Designing a minibinder against a Streptomyces PPOX class F420-dependent oxidoreductase

Target sequence: MMPEEVRRSRYISLTTFRKNGTGVPTPVWHAVEGDQLFVLSRDDAWKIKRLRNDPRVEVAVCDLRGNVAEGAERYAGTGRLVEGEELSRIRRMLYRKYTWQYWLTDVPAMIFRRGKRPHAGIVVTL

Starting binder sequence: DEKLDDMMSMFDLNFDKDNAEEYYDFYKSLYKIVKEKYKKSGDEELKEMVEMIEVILSILEKIMN

Every structure and binding effect described here is a computational prediction, not a measurement.

1. Q: V55I enlarges binder Val55, which rests against target Arg65 from helix 3. Is this variant predicted to be a stronger binder than the starting design? A: No, equivalent, so the starting design remains the current lead. Ile55 reaches target Leu64 as well as Arg65, but the extra methyl group seems to add little.

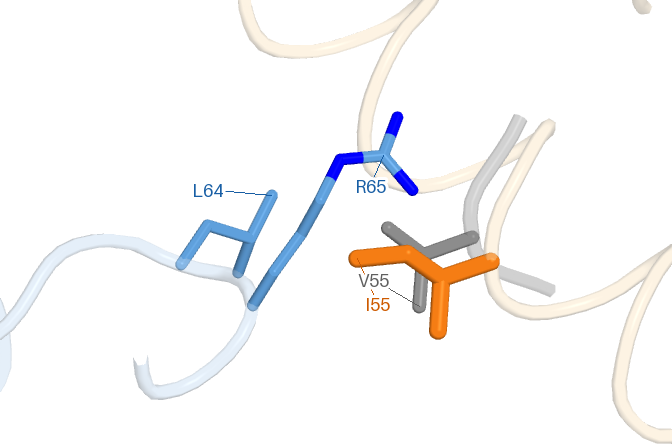
V55I beside target Leu64 and Arg65, with the old side chain grey, the new one orange and target residues blue. Each close-up shows one of several predicted models, with close polar atoms joined by dashes; the text goes by what most predictions agree on, which may be fewer bonds.

2. Q: M10D replaces binder Met10 in helix 1, which lies against target Tyr11, Pro27, Val28 and Trp29. Which is predicted to bind more strongly, the variant or the current lead? A: The current lead. Asp10 hydrogen-bonds to target Thr26 and forms a salt bridge with Lys47, but keeps only Val28 of its former neighbours. The polar gains probably cannot repay the lost hydrophobic packing.

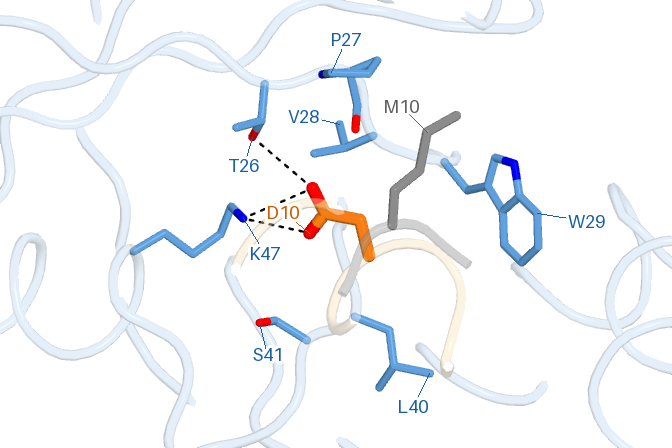
M10D with target Thr26, Pro27, Val28, Trp29 and Lys47.

3. Q: Binder Met10 covers the target's Tyr11 and Pro27 to Trp29, while binder Phe11 meets target Trp29 and Leu64. If I introduce M10E and F11I, does predicted binding go down? A: Yes, it drops. Glu10 touches target Val28 and Trp29 and bonds to the Trp29 backbone; Ile11 keeps Trp29 but loses Leu64. Thinner hydrophobic coverage is a likely cause, though either edit could be responsible.

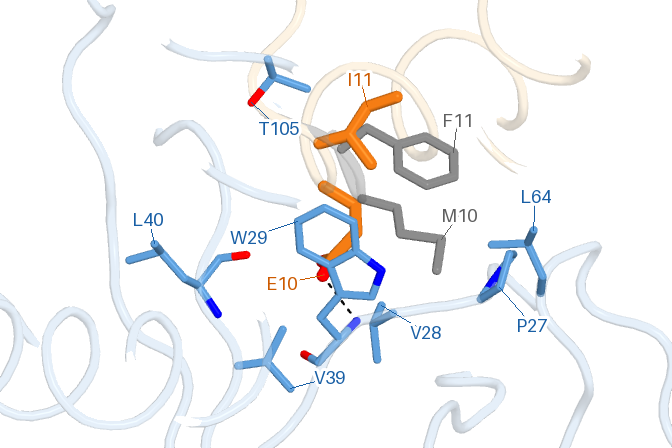
M10E and F11I with target Pro27, Val28, Trp29 and Leu64.

4. Q: Binder Ser9 in helix 1 hydrogen-bonds to target Lys47, and binder Glu51 in helix 3 only grazes target Leu64. Is complex formation favoured or disfavoured by S9D with E51D? A: Favoured in the prediction, and this variant becomes the current lead. Asp9 forms salt bridges with target Arg42 and Lys47 and hydrogen-bonds to Ser41 and the Arg42 backbone. Binder Asp51 stays peripheral. A carboxylate between basic residues is a plausible explanation, although neither edit is tested alone.

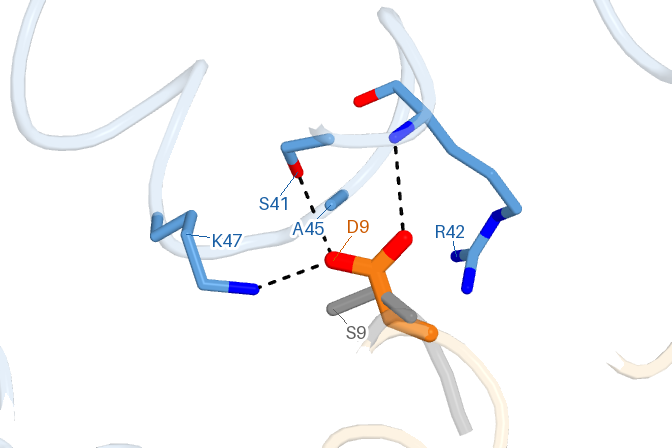
S9D with target Ser41, Arg42, Ala45 and Lys47.

5. Q: Binder Glu48 in helix 3 leans on target Trp100. If the current lead acquires E48T, which way would predicted binding move? A: Probably nowhere, and the edit is not kept. Thr48 still meets target Trp100, suggesting that a shorter, neutral side chain can supply this contact.

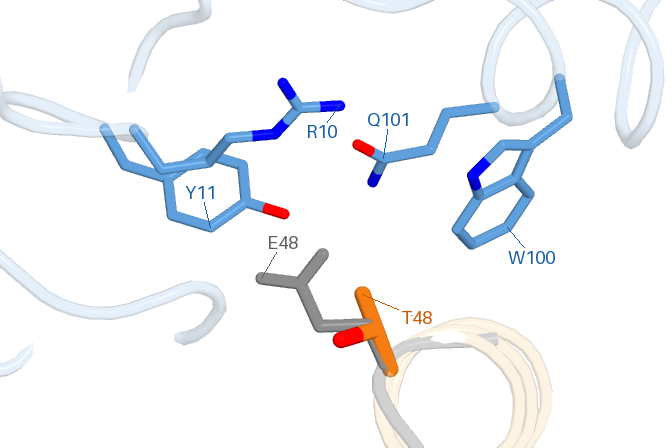
E48T with target Arg10, Tyr11, Trp100 and Gln101.

6. Q: Binder Asp12, in the loop after helix 1, pairs with target Lys116 and hydrogen-bonds to His119, close to the like charge of Asp106. Binder Val55 touches target Leu64 and Arg65. Would D12L with V55N disrupt binding? A: Yes, predicted binding is severely disrupted. The binder cannot be placed reliably, so its new contacts are unknown. Losing polar bonds in the loop, putting an amide on a hydrophobic contact, or both could be the cause.

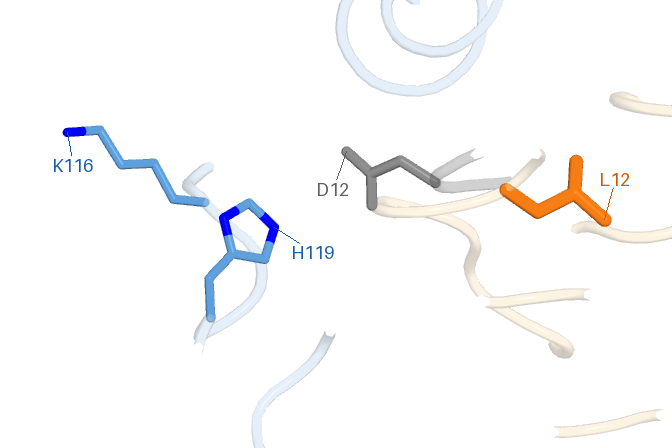
D12L with target Lys116 and His119.

7. Q: F11L and D12V alter binder Phe11, which sits against target Trp29 and Leu64, and binder Asp12, the partner of target Lys116 and His119. Is this variant a stronger binder than the current lead? A: No, it is predicted to be weaker. Both new side chains touch only target Trp29, and binder Asn14 loses hydrogen bonds to target Arg114, Gly115 and Arg117. Reduced packing and a less well anchored loop may both contribute.

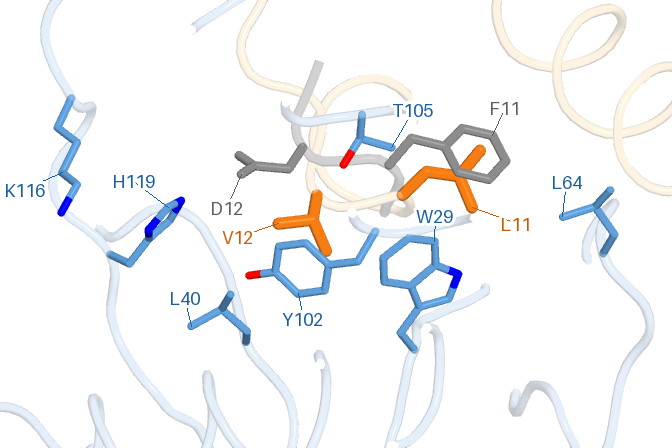
F11L and D12V with target Trp29, Leu64, Lys116 and His119.

8. Q: M52F replaces binder Met52 in helix 3, nestled among target Trp29, Gln101 and Leu104. How does the variant rank against the current lead in predicted binding? A: They look equivalent, so Met52 stays. The ring additionally reaches target Trp100 and Thr105, but other contacts disappear, including the hydrogen bond from binder Glu45 to target Trp100. The gains and losses may cancel.

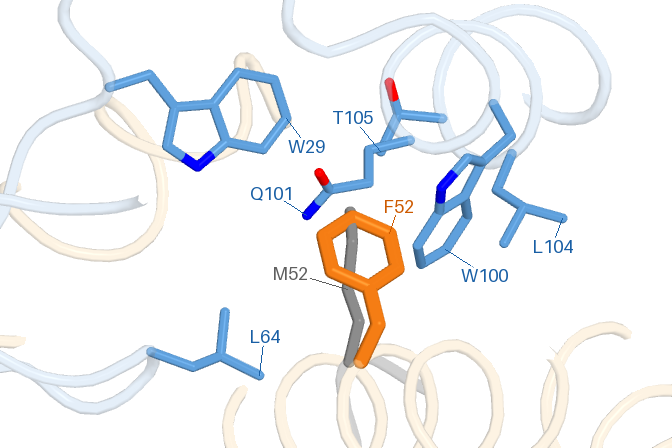
M52F with target Trp29, Trp100, Gln101, Leu104 and Thr105.

9. Q: Binder Asp6 in helix 1 rests on target Thr26. If I introduce D6E, does predicted binding go down? A: No, it goes up, and the edit joins the current lead. Glu6 keeps the contact with target Thr26 and makes a salt bridge with Lys47. Since the charge is unchanged, the benefit probably comes from reach: an extra methylene lets the carboxylate meet the lysine more easily.

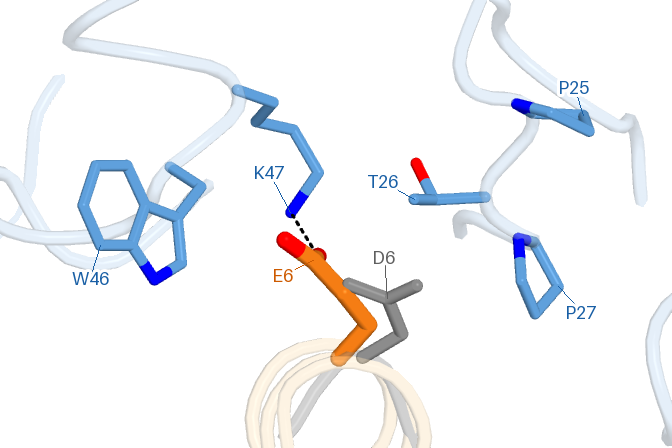
D6E with target Thr26, Trp46 and Lys47.

10. Q: Binder Met10 spans target Tyr11 and Pro27 to Trp29, and binder Phe11 covers target Trp29 and Leu64. Is complex formation favoured or disfavoured by M10V with F11G? A: Strongly disfavoured, as computed. Val10 touches only target Trp29, and Gly11 offers just a backbone hydrogen bond to target His119. Removing so much hydrophobic bulk probably leaves the patch poorly filled, and glycine may also loosen the end of helix 1.

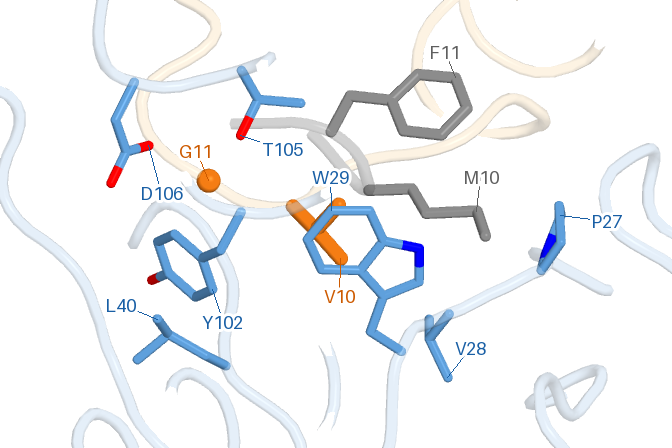
M10V and F11G with target Pro27, Val28, Trp29 and Thr105.

11. Q: Binder Glu2 in helix 1 forms salt bridges with target Arg18 and Arg50 and touches Trp46. Binder Met52 contacts target Trp29, Gln101 and Leu104. Supposing the current lead acquires E2R and M52R, where would predicted binding move? A: Sharply downward, most likely. No dependable bound arrangement emerges, so contacts cannot explain the result. Binder Arg2 could repel the target's arginines, while binder Arg52 would bring charge into a largely hydrophobic site.

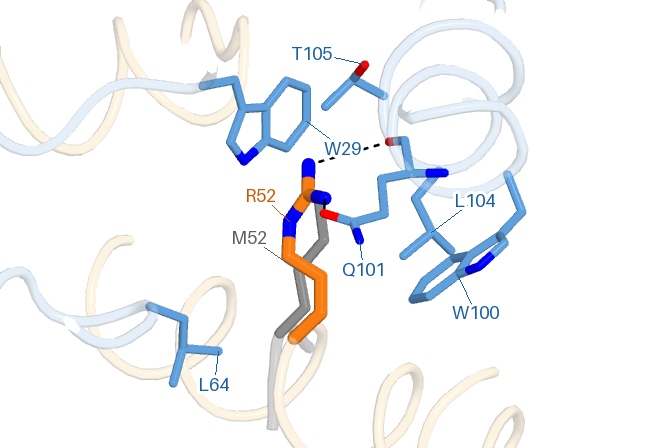
M52R with target Trp29, Trp100, Gln101 and Leu104.

12. Q: Binder Met7 in helix 1 touches target Pro27, and binder Glu22 in helix 2 touches target Phe112. Would M7K with E22P disrupt binding? A: No, predicted binding looks undisturbed, and the current lead is unchanged. Lys7 finds no lasting partner, while Pro22 still meets target Phe112. The methionine contact may be dispensable, or offset by gains such as a salt bridge between binder Glu6 and target Arg50.

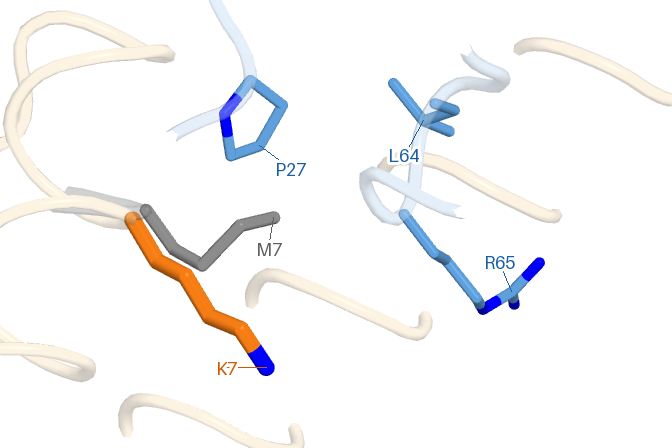
M7K with target Pro27, Leu64 and Arg65.

13. Q: L13Q and E22M change binder Leu13, a loop residue lying against target Thr105, and binder Glu22, beside target Phe112. Is this variant expected to bind more strongly than the current lead? A: No, more weakly. Gln13 trades packing for a hydrogen bond to the target's Thr105 backbone, and Met22 stays on target Phe112. Binder Phe11 and Asn14 lose hydrogen bonds to the target, which hints at a disturbed loop without ruling out an effect of E22M.

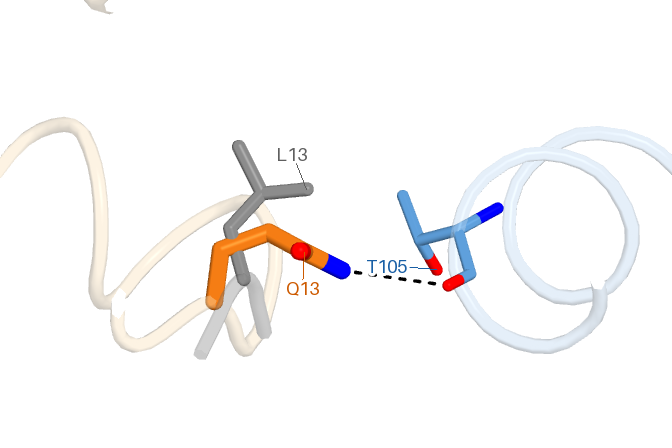
L13Q with target Thr105.

14. Q: F26S and I56T replace binder Phe26 in helix 2, set against target Pro108 and Phe112, and binder Ile56 in helix 3, which just brushes target Thr105. Which ranks higher in predicted binding, the variant or the current lead? A: The current lead. Ser26 keeps only target Phe112, Thr56 makes no persistent contact, and binder Tyr27 loses its packing against target Leu104. The smaller, polar side chains may weaken both the hydrophobic interface and the binder's own core.

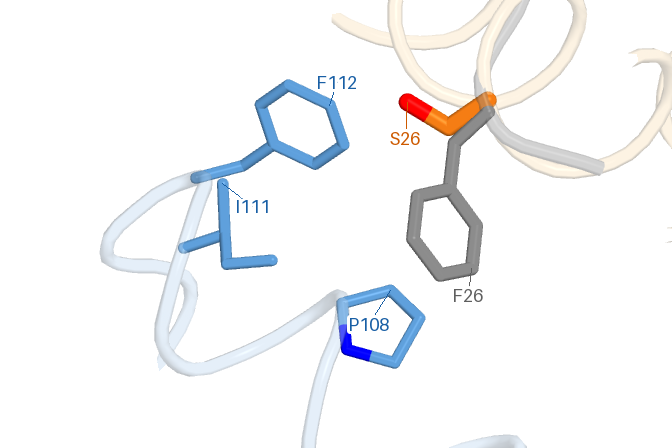
F26S with target Pro108, Ile111 and Phe112.

15. Q: Binder Met10 lies across target Tyr11, Pro27, Val28 and Trp29, whereas binder Glu44 in helix 3 has no regular target partner. If I introduce M10Y and E44P, does predicted binding go down? A: No, it goes up, and both edits enter the current lead. Tyr10 retains the methionine's neighbours, reaches target Leu64 and hydrogen-bonds to its backbone. Binder Pro44 remains off the interface. Fuller coverage by the aromatic side chain is the likelier explanation, but the proline's share cannot be separated.

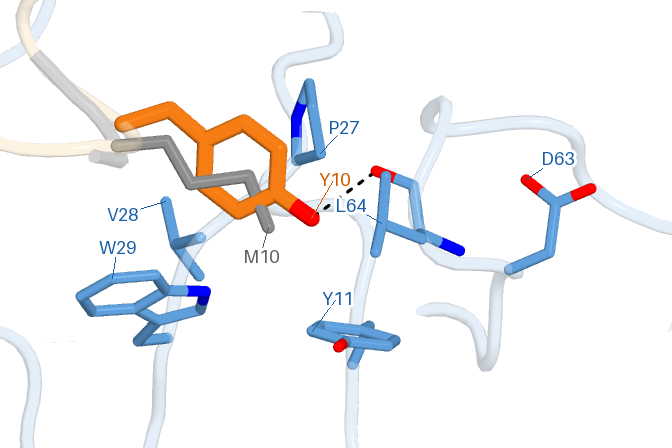
M10Y with target Tyr11, Pro27, Val28, Trp29 and Leu64.

16. Q: Binder Glu48 now hydrogen-bonds to target Tyr11 and touches Leu64 and Trp100; binder Met49 also meets target Trp100. Is complex formation favoured or disfavoured by E48A with M49I? A: Heavily disfavoured in the prediction. Ala48 loses hold of the target, Ile49 stays on Trp100, and the binder shifts, breaking its salt bridges from Glu2 to target Arg50 and from Asp5 to target Arg42. Threonine is tolerated at position 48 in an earlier lead, so lost charge alone is a doubtful explanation. Alanine may be too small, or the branched isoleucine may fit poorly.

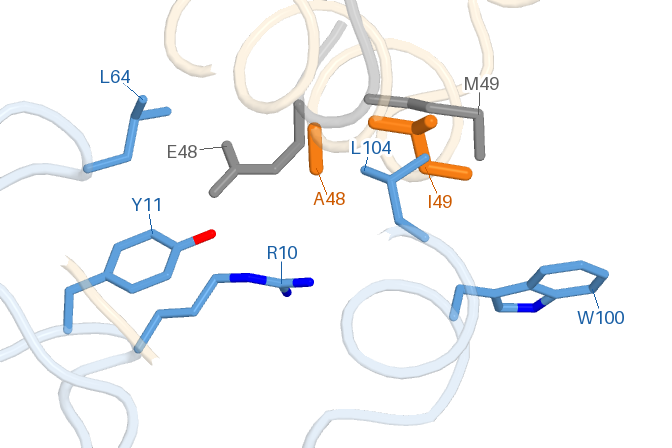
E48A and M49I with target Tyr11, Leu64 and Trp100.

17. Q: Binder Leu13 contacts target Thr105, and binder Tyr23 in helix 2 covers target Pro108, Ala109 and Phe112. Were the current lead to acquire L13H and Y23L, which way would predicted binding move? A: Far downward, most likely, so neither edit is kept. His13 only skims target Arg42, Tyr102 and Asp106, while Leu23 keeps target Pro108 and Phe112 but loses Ala109. Poorer packing at either site could contribute.

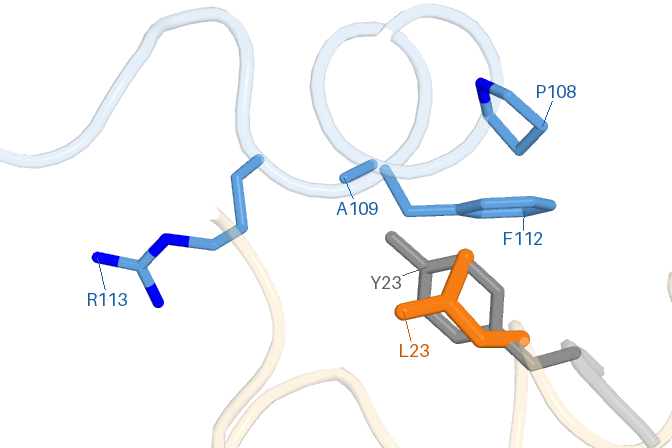
Y23L with target Pro108, Ala109 and Phe112.

The best design overall is variant 15, which carries D6E, S9D, M10Y, E44P and E51D and is predicted to bind far better than the starting design.

Final binder sequence: DEKLDEMMDYFDLNFDKDNAEEYYDFYKSLYKIVKEKYKKSGDPELKEMVDMIEVILSILEKIMN

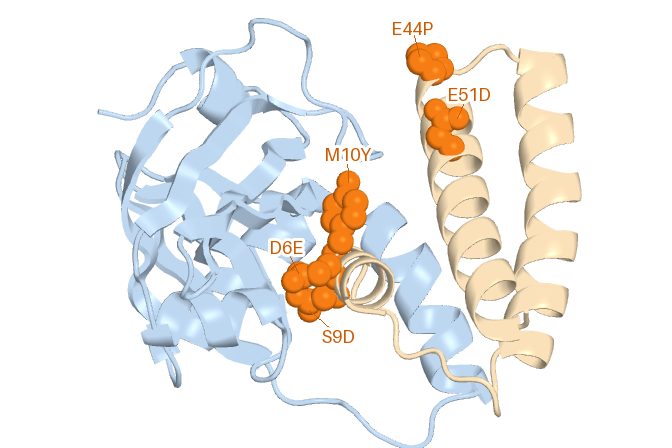
The final complex, with the target pale blue, the binder pale orange and side chains that differ from the start as orange spheres.

The predictions favour an acidic face on binder helix 1, where Glu2, Asp5, Glu6 and Asp9 meet target Arg18, Arg42, Lys47 and Arg50. Glutamate at position 6 is the only improvement traced to a single edit. Next to these acids, they favour large hydrophobic or aromatic side chains at binder positions 10 and 11, with tyrosine and phenylalanine covering the target around Trp29 and Leu64.

They also favour keeping binder Asp12 and Leu13 in the loop, and aromatic Tyr23 and Phe26 against target Pro108 and Phe112, although this evidence comes from paired edits. On binder helix 3, Glu48 and Met49 cover target Trp100, and position 52 accepts methionine or phenylalanine. Binder positions 7 and 22 appear more forgiving, and added bulk at 52 or 55 brings no clear predicted gain.

The predictions disfavour variants with acidic or small residues at binder position 10, smaller replacements for the aromatics at 11, 23 and 26, hydrophobic residues at 12 or polar ones at 13. They also argue strongly against arginines at 2 and 52 together, and against combining E48A with M49I.